# Mutating a minibinder against a Bifidobacterium protein-tyrosine-phosphatase

Target phosphatase: MLDDRSRATLQNARILFVCEGSCERVVIETLLASGKLIIDESAAIRETITDRPTTNCRAAKTIQDVFLGLDYEQPVAIIRILDSRKEQFHLSYPYSETVPVFNCYTRPEIEMLAIIKENEFGRYNKRAKNKAKPSEFCKKTLGLGNIKNESFLRRYWSDADELCRCLLEYRRLHKPERDNELTIADLLK

Starting binder, 88 residues: LTLSYDEDESREDQVVSLAHQALQILDRELRRSEGGSSSGRSREEAARAREEKIAYLRELIRRKAFEMSVEELKDDLKEEVEEVLAEQ

The predicted pose of the binder on its target:
Amino acid sequence: MLDDRSRATLQNARILFVCEGSCERVVIETLLASGKLIIDESAAIRETITDRPTTNCRAAKTIQDVFLGLDYEQPVAIIRILDSRKEQFHLSYPYSETVPVFNCYTRPEIEMLAIIKENEFGRYNKRAKNKAKPSEFCKKTLGLGNIKNESFLRRYWSDADELCRCLLEYRRLHKPERDNELTIADLLK
Amino acid sequence: LTLSYDEDESREDQVVSLAHQALQILDRELRRSEGGSSSGRSREEAARAREEKIAYLRELIRRKAFEMSVEELKDDLKEEVEEVLAEQ
Repeated sequence: MLDDRSRATLQNARILFVCEGSCERVVIETLLASGKLIIDESAAIRETITDRPTTNCRAAKTIQDVFLGLDYEQPVAIIRILDSRKEQFHLSYPYSETVPVFNCYTRPEIEMLAIIKENEFGRYNKRAKNKAKPSEFCKKTLGLGNIKNESFLRRYWSDADELCRCLLEYRRLHKPERDNELTIADLLK
Repeated sequence: LTLSYDEDESREDQVVSLAHQALQILDRELRRSEGGSSSGRSREEAARAREEKIAYLRELIRRKAFEMSVEELKDDLKEEVEEVLAEQ
């Protein structure tokens, strides 16, 4: 759960959303556009080349060079939307001391949300003990071969209320690897 | 003039970094070429012209960035920036 201090930090900052892949971008962008997050869409830092309120850039050097060197009227915070916590992310001084970083996970892959939406979590969970990734399950069992395509994803998640329900259900079903681990649902109003 | 990318980074990092560098260089060089004209109205006109050129390059990058290899993009952006600057 997001504590009161972290919530205040995020609500008073310009936010850079760093997304691991296309699905993460579409999910966050849908929630921003529909007003579902504690962060207003206007507070999101836009990727200049695409004019999107999210980025797929992941390297700390790229983020520092492209996004953090600008003068914002408010403090900057980074929210990383991840499927894994193994990837290291370290900002250099002075950003390491001035820019808080929040990590929100959807384990093992964000395609878990699609499995939940399709009411297939039980079936998946039985098969997951036998090695299938959520993305493989979506493609091979659910027939969602285009699960990485952004146009498909925008249509698939076009109902923001359904997306919120899936995020809350994911948080309910998911056992955090750490007591303070955040999910995307922790960013919901 | 000089564009670079880290071969160990993701394609998205490489593309966004190259685009940022190109746009930053264009902005800097256009500002440098404006330095002899300081009147308020002349500065406003120069700023608008600069913004239009930057917007043009940004749109060009958006259309092309994922149509070619990152190395090809680097070379193409160098040529595009030089071309816009030559029109000064």

The target site combined loop residues Glu47 to Thr50 and Thr55 to Ala59 with helical residues Arg25, Lys61, Thr62, Asp65 and Val66. The binder faced it with two helices and a loop. All structures and binding outcomes here were computed, not measured.

Each variant was compared with the parent sequence, the best design up to that point. Mutated residues belong to the binder, and their contact partners to the target.

## p.His20Leu, p.Arg58Leu and p.Arg62Asp

His20, on the first helix, hydrogen-bonded to the target's Asp65 backbone and packed against Val66. On the second helix, Arg58 lay against Thr48 and Arg62 grazed Ile49. The variant was predicted to bind far worse. It had no reliable pose, though leucine's inability to replace the histidine hydrogen bond may have contributed.

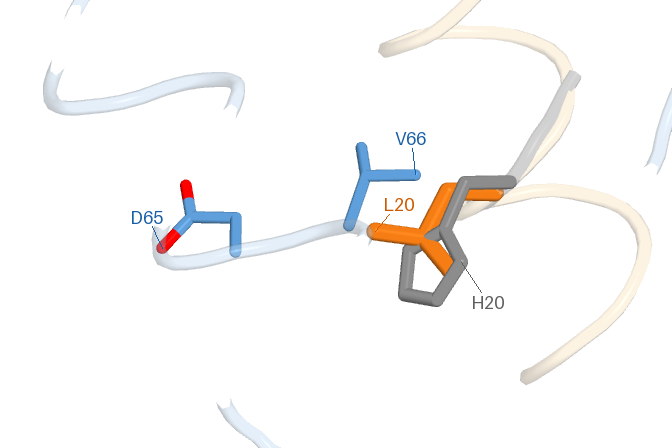
p.His20Leu overlaid on the parent pose near target Asp65 and Val66, with the old side chain gray, the new one orange and target residues blue. Each close-up shows one of several predicted models, with close polar atoms joined by dashes; the text counts only contacts that most of the models share.

## p.Glu9Ile, p.Val16Leu and p.Ala65Val

Glu9, in the loop, touched Ala59 and hydrogen-bonded to Thr62. Val16, on the first helix, nestled among Glu47, Ile49, Cys57 and Val66, while Ala65, on the second, brushed Ile49. This variant ranked far worse. Its placement was too uncertain to reveal a cause.

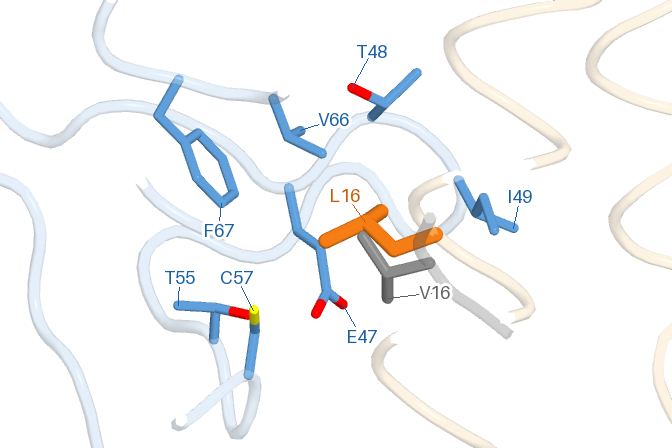
p.Val16Leu among target Glu47, Ile49, Cys57 and Val66.

## p.Glu12Asn, p.His20Lys and p.Ala65Gly

Glu12, on the first helix, formed a salt bridge with Arg25 and touched Asn56 and Cys57, but sat near the like-charged Glu47. His20 met Asp65 and Val66, and Ala65 skimmed Ile49. A much weaker binder was expected, with no dependable pose. Flexible lysine may have substituted poorly for the histidine ring, and glycine can destabilize helices.

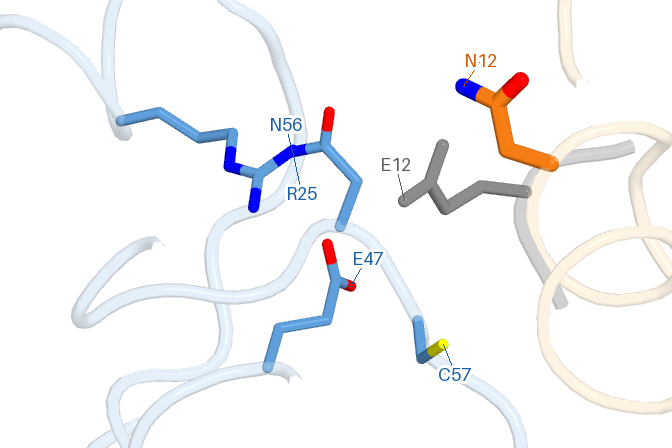
p.Glu12Asn overlaid on the parent pose near target Arg25, Glu47, Asn56 and Cys57.

## p.Asp13Val, p.Leu23Phe and p.Arg58Lys

Asp13, on the first helix, hydrogen-bonded to Thr62 and to the backbone of target Arg58 and Ala59, and also touched Cys57. Leu23 grazed Thr48, against which binder Arg58 rested. Predicted binding was far worse, and no clear pose emerged. Valine's side chain cannot accept hydrogen bonds, making it a plausible contributor.

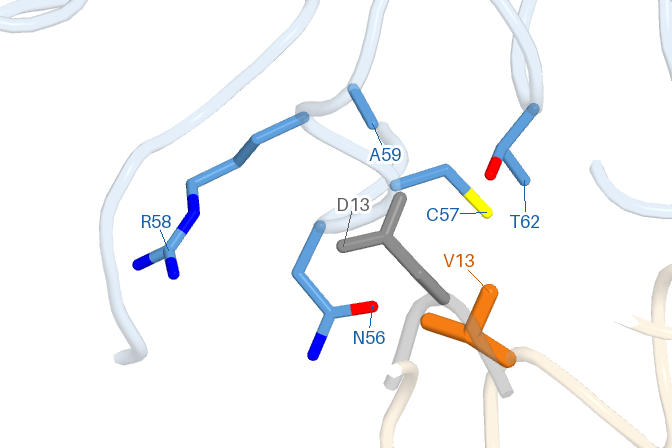
p.Asp13Val beside target Cys57, Arg58, Ala59 and Thr62.

## p.Glu9Gln, p.Ile61Val and p.Ala65Val

Glu9 contacted Ala59 and Thr62, while Ile61, on the second helix, packed against Ile49 and Ala65 only brushed it. The variant ranked about the same and was not kept. Gln9 preserved the packing and hydrogen bond, suggesting that a negative charge was unnecessary there. Val61 still reached Ile49, whereas Val65 made no lasting contact.

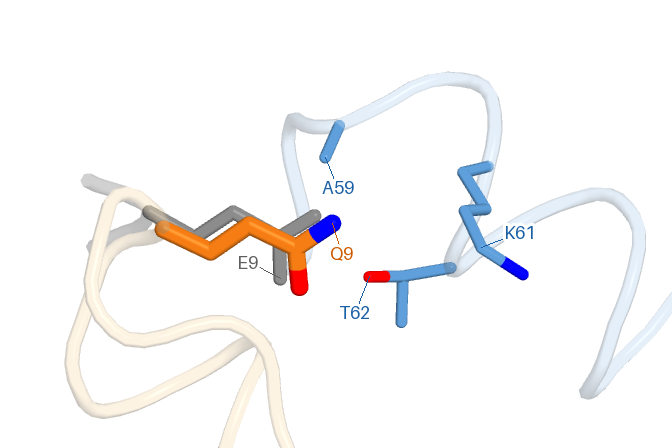
p.Glu9Gln near target Ala59, Lys61 and Thr62.

## p.His20Trp and p.Arg58Phe

His20 had engaged Asp65 and Val66, and binder Arg58 had leaned on Thr48. The pair gave a far poorer predicted binder, without a trustworthy pose. Tryptophan can donate a hydrogen bond, but its larger ring perhaps could not reproduce histidine's geometry.

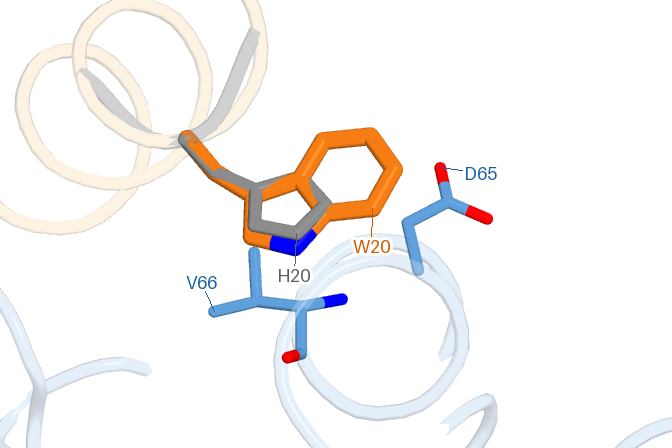
p.His20Trp overlaid on the parent pose near target Asp65 and Val66.

## p.Glu12His and p.His20Ile

These mutations replaced the binder's salt-bridge partner for Arg25 and its hydrogen-bond partner for the Asp65 backbone. The variant ranked far below the parent sequence and could not be placed reliably. Nonpolar Ile20 could not have kept that hydrogen bond, although the effect of His12 remained unknown.

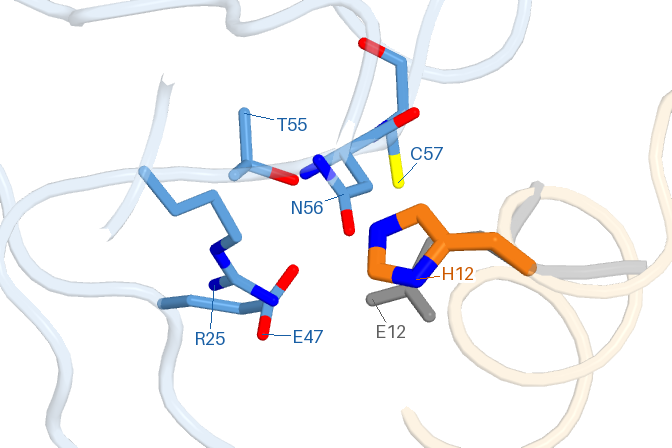
p.Glu12His overlaid on the parent pose near target Arg25, Glu47, Asn56 and Cys57.

## p.Arg58Gln and p.Ala65Trp

On the second helix, Arg58 rested on Thr48 and Ala65 skimmed Ile49. This variant was expected to be a far weaker binder, and its pose was unresolved. Glutamine may have packed less well than the longer arginine, or tryptophan may have crowded the target loop.

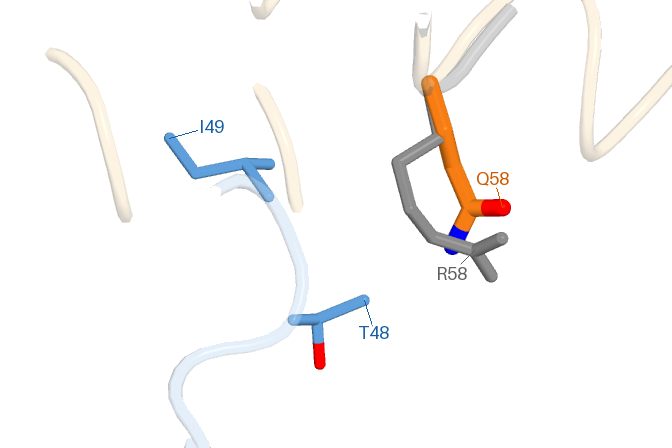
p.Arg58Gln beside target Thr48 and Ile49.

## p.His20Gly, p.Arg58Phe and p.Arg62Trp

His20 contacted Asp65 and Val66, binder Arg58 touched Thr48, and Arg62 lay at the edge of Ile49. The variant was predicted to bind much worse and lacked a credible pose. Glycine left no side chain to do histidine's work, though either aromatic residue could also have interfered.

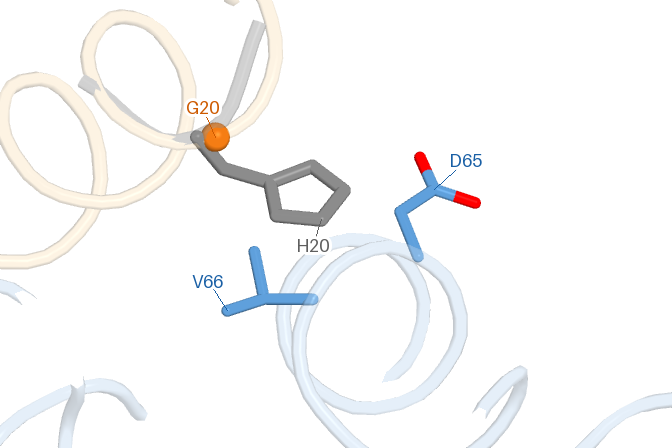
p.His20Gly overlaid on the parent pose near target Asp65 and Val66.

## p.Glu12Gly, p.Asp13Asn and p.His20Tyr

Glu12 paired with Arg25, Asp13 bonded to Thr62 and the nearby target backbone, and His20 bonded to the Asp65 backbone. The result ranked far worse, with no convincing placement. Altering these polar contacts together may have unsettled the first helix.

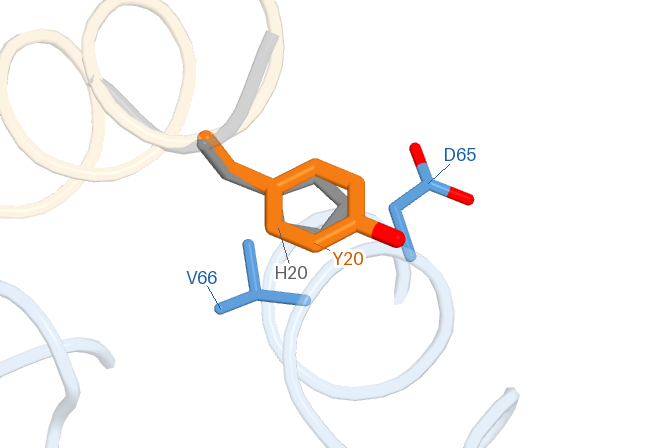
p.His20Tyr overlaid on the parent pose near target Asp65 and Val66.

## p.Glu12Ser and p.Val16Met

Glu12 sat between the opposite charges of Arg25 and Glu47, and Val16 touched Glu47, Ile49, Cys57 and Val66. This variant was predicted to bind better and became the parent sequence.

Ser12 gave up the salt bridge but hydrogen-bonded to Asn56. Met16 retained valine's partners except Val66. Relief of repulsion from Glu47 may have outweighed the lost bridge, or flexible, unbranched methionine may have fitted better. The two effects could not be separated.

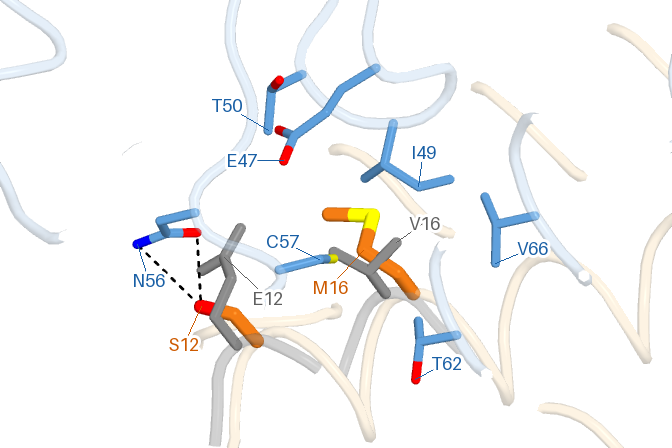
p.Val16Met and p.Glu12Ser near target Glu47, Ile49, Asn56, Cys57 and Val66.

## p.Glu9Met and p.Asp13Gln

Glu9 hydrogen-bonded to Thr62, and Asp13 to the backbone of target Arg58 and Ala59. The variant was a much poorer predicted binder, with no reliable pose. Methionine lacked glutamate's polar tip, and the longer, neutral glutamine may have been ill suited to aspartate's backbone bonds.

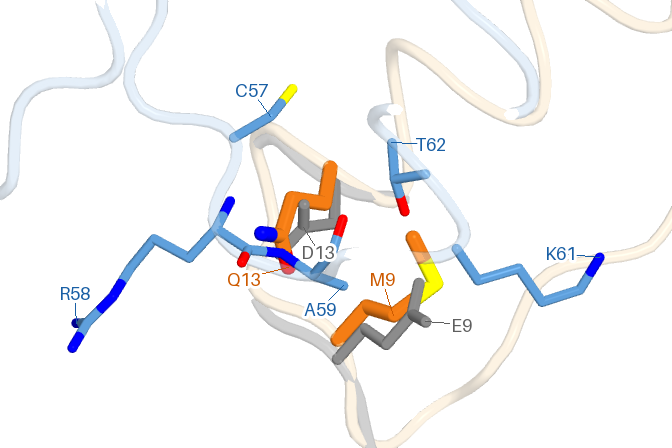
p.Asp13Gln and p.Glu9Met overlaid on the parent pose near target Cys57, Arg58, Ala59 and Thr62.

## p.Glu9Lys, p.Met16His and p.Ala19Ile

Glu9 contacted Ala59 and Thr62, Met16 packed against Glu47, Ile49 and Cys57, and Ala19, on the first helix, touched Ile49. The variant ranked worse. Lys9 stayed against Ala59 but lost the Thr62 hydrogen bond. Ile19 still touched Ile49, but His16 and the unchanged Ile61 did not. The bulkier Ile19 may have held the second helix away from the target loop.

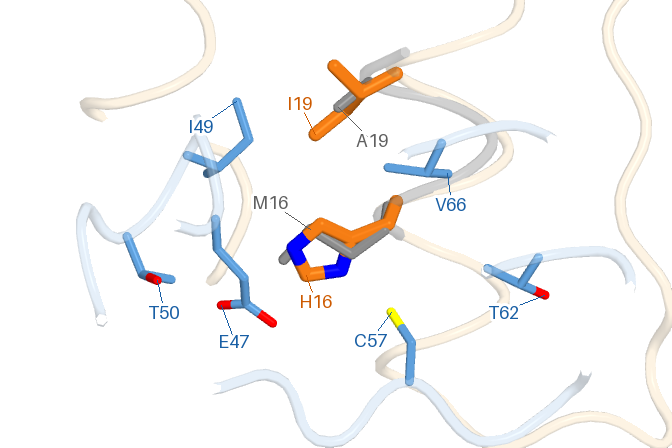
p.Met16His and p.Ala19Ile near target Glu47, Ile49 and Cys57.

## p.Asp13Gly and p.His20Val

Asp13 bonded to the backbone of target Arg58 and Ala59, and His20 to that of Asp65. A far weaker binder was expected. Gly13 merely grazed Cys57 and Thr62, while Val20 kept only the Val66 packing. Glu9 took over aspartate's backbone bonds, but Ser12 lost Asn56. That rearrangement apparently could not compensate for the missing side chains.

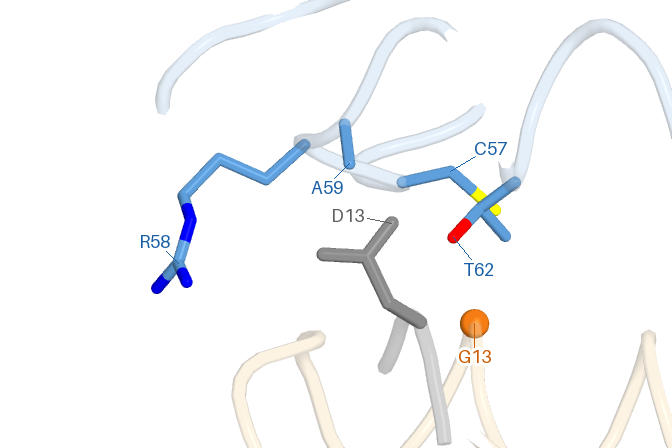
p.Asp13Gly beside target Cys57, Arg58, Ala59 and Thr62.

## p.Ser12Tyr, p.Glu29Trp and p.Ala65Leu

Ser12 hydrogen-bonded to Asn56, whereas neither Glu29, on the first helix, nor Ala65 had a lasting target contact. The variant ranked better, and all three mutations were kept.

Tyr12 hydrogen-bonded to Arg25 and Glu47 and packed against Glu47, Asn56 and Cys57. Its neutral hydroxyl can both accept and donate hydrogen bonds, which plausibly suited those oppositely charged partners. Leu65 reached the hydrophobic Ile49, although Met16 lost that contact. Trp29 made no persistent target contact, and no mutation could be credited alone.

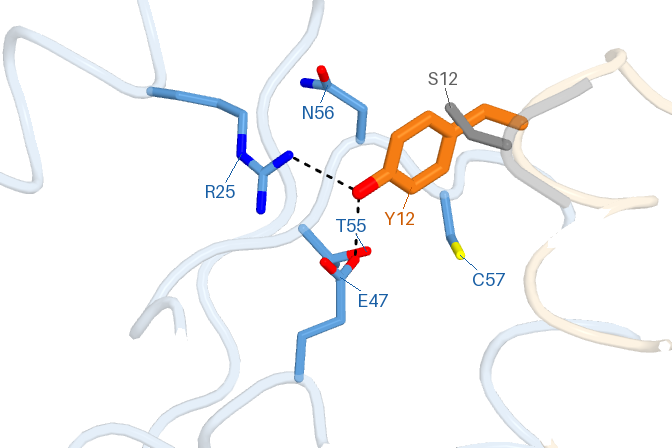
p.Ser12Tyr near target Arg25, Glu47, Asn56 and Cys57.

## The resulting design

The best design carried p.Glu12Tyr, p.Val16Met, p.Glu29Trp and p.Ala65Leu. It was predicted to bind far better than the starting binder, with a confidently modelled interface.

Final binder: LTLSYDEDESRYDQVMSLAHQALQILDRWLRRSEGGSSSGRSREEAARAREEKIAYLRELIRRKLFEMSVEELKDDLKEEVEEVLAEQ

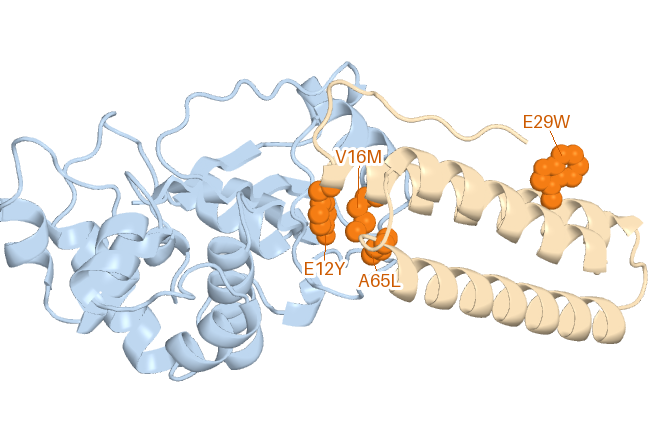
The final complex, with the target pale blue, the binder pale orange and side chains that differ from the start as orange spheres.

## What the target favored

The predictions favored keeping binder Asp13, a short hydrogen-bond acceptor for the backbone of target Arg58 and Ala59, and His20, whose ring met Asp65 and Val66. Every variant that changed either, or binder Arg58, ranked far worse, although always with accompanying mutations.

Binder position 9 appeared to need a hydrogen-bond acceptor for Thr62, either glutamate or glutamine. At position 12, the predictions favored a neutral hydroxyl near Arg25 and Glu47, with tyrosine reaching both. Methionine suited position 16, against Glu47 and Cys57. Target Ile49 was best covered by binder Ala19, Ile61 and Leu65, together with the long side chains of Arg58 and Arg62.

The predictions argued against removing the backbone-bonding side chains and, more tentatively, against glycine in the contacting helices or bulky aromatics facing target Thr48 and Ile49.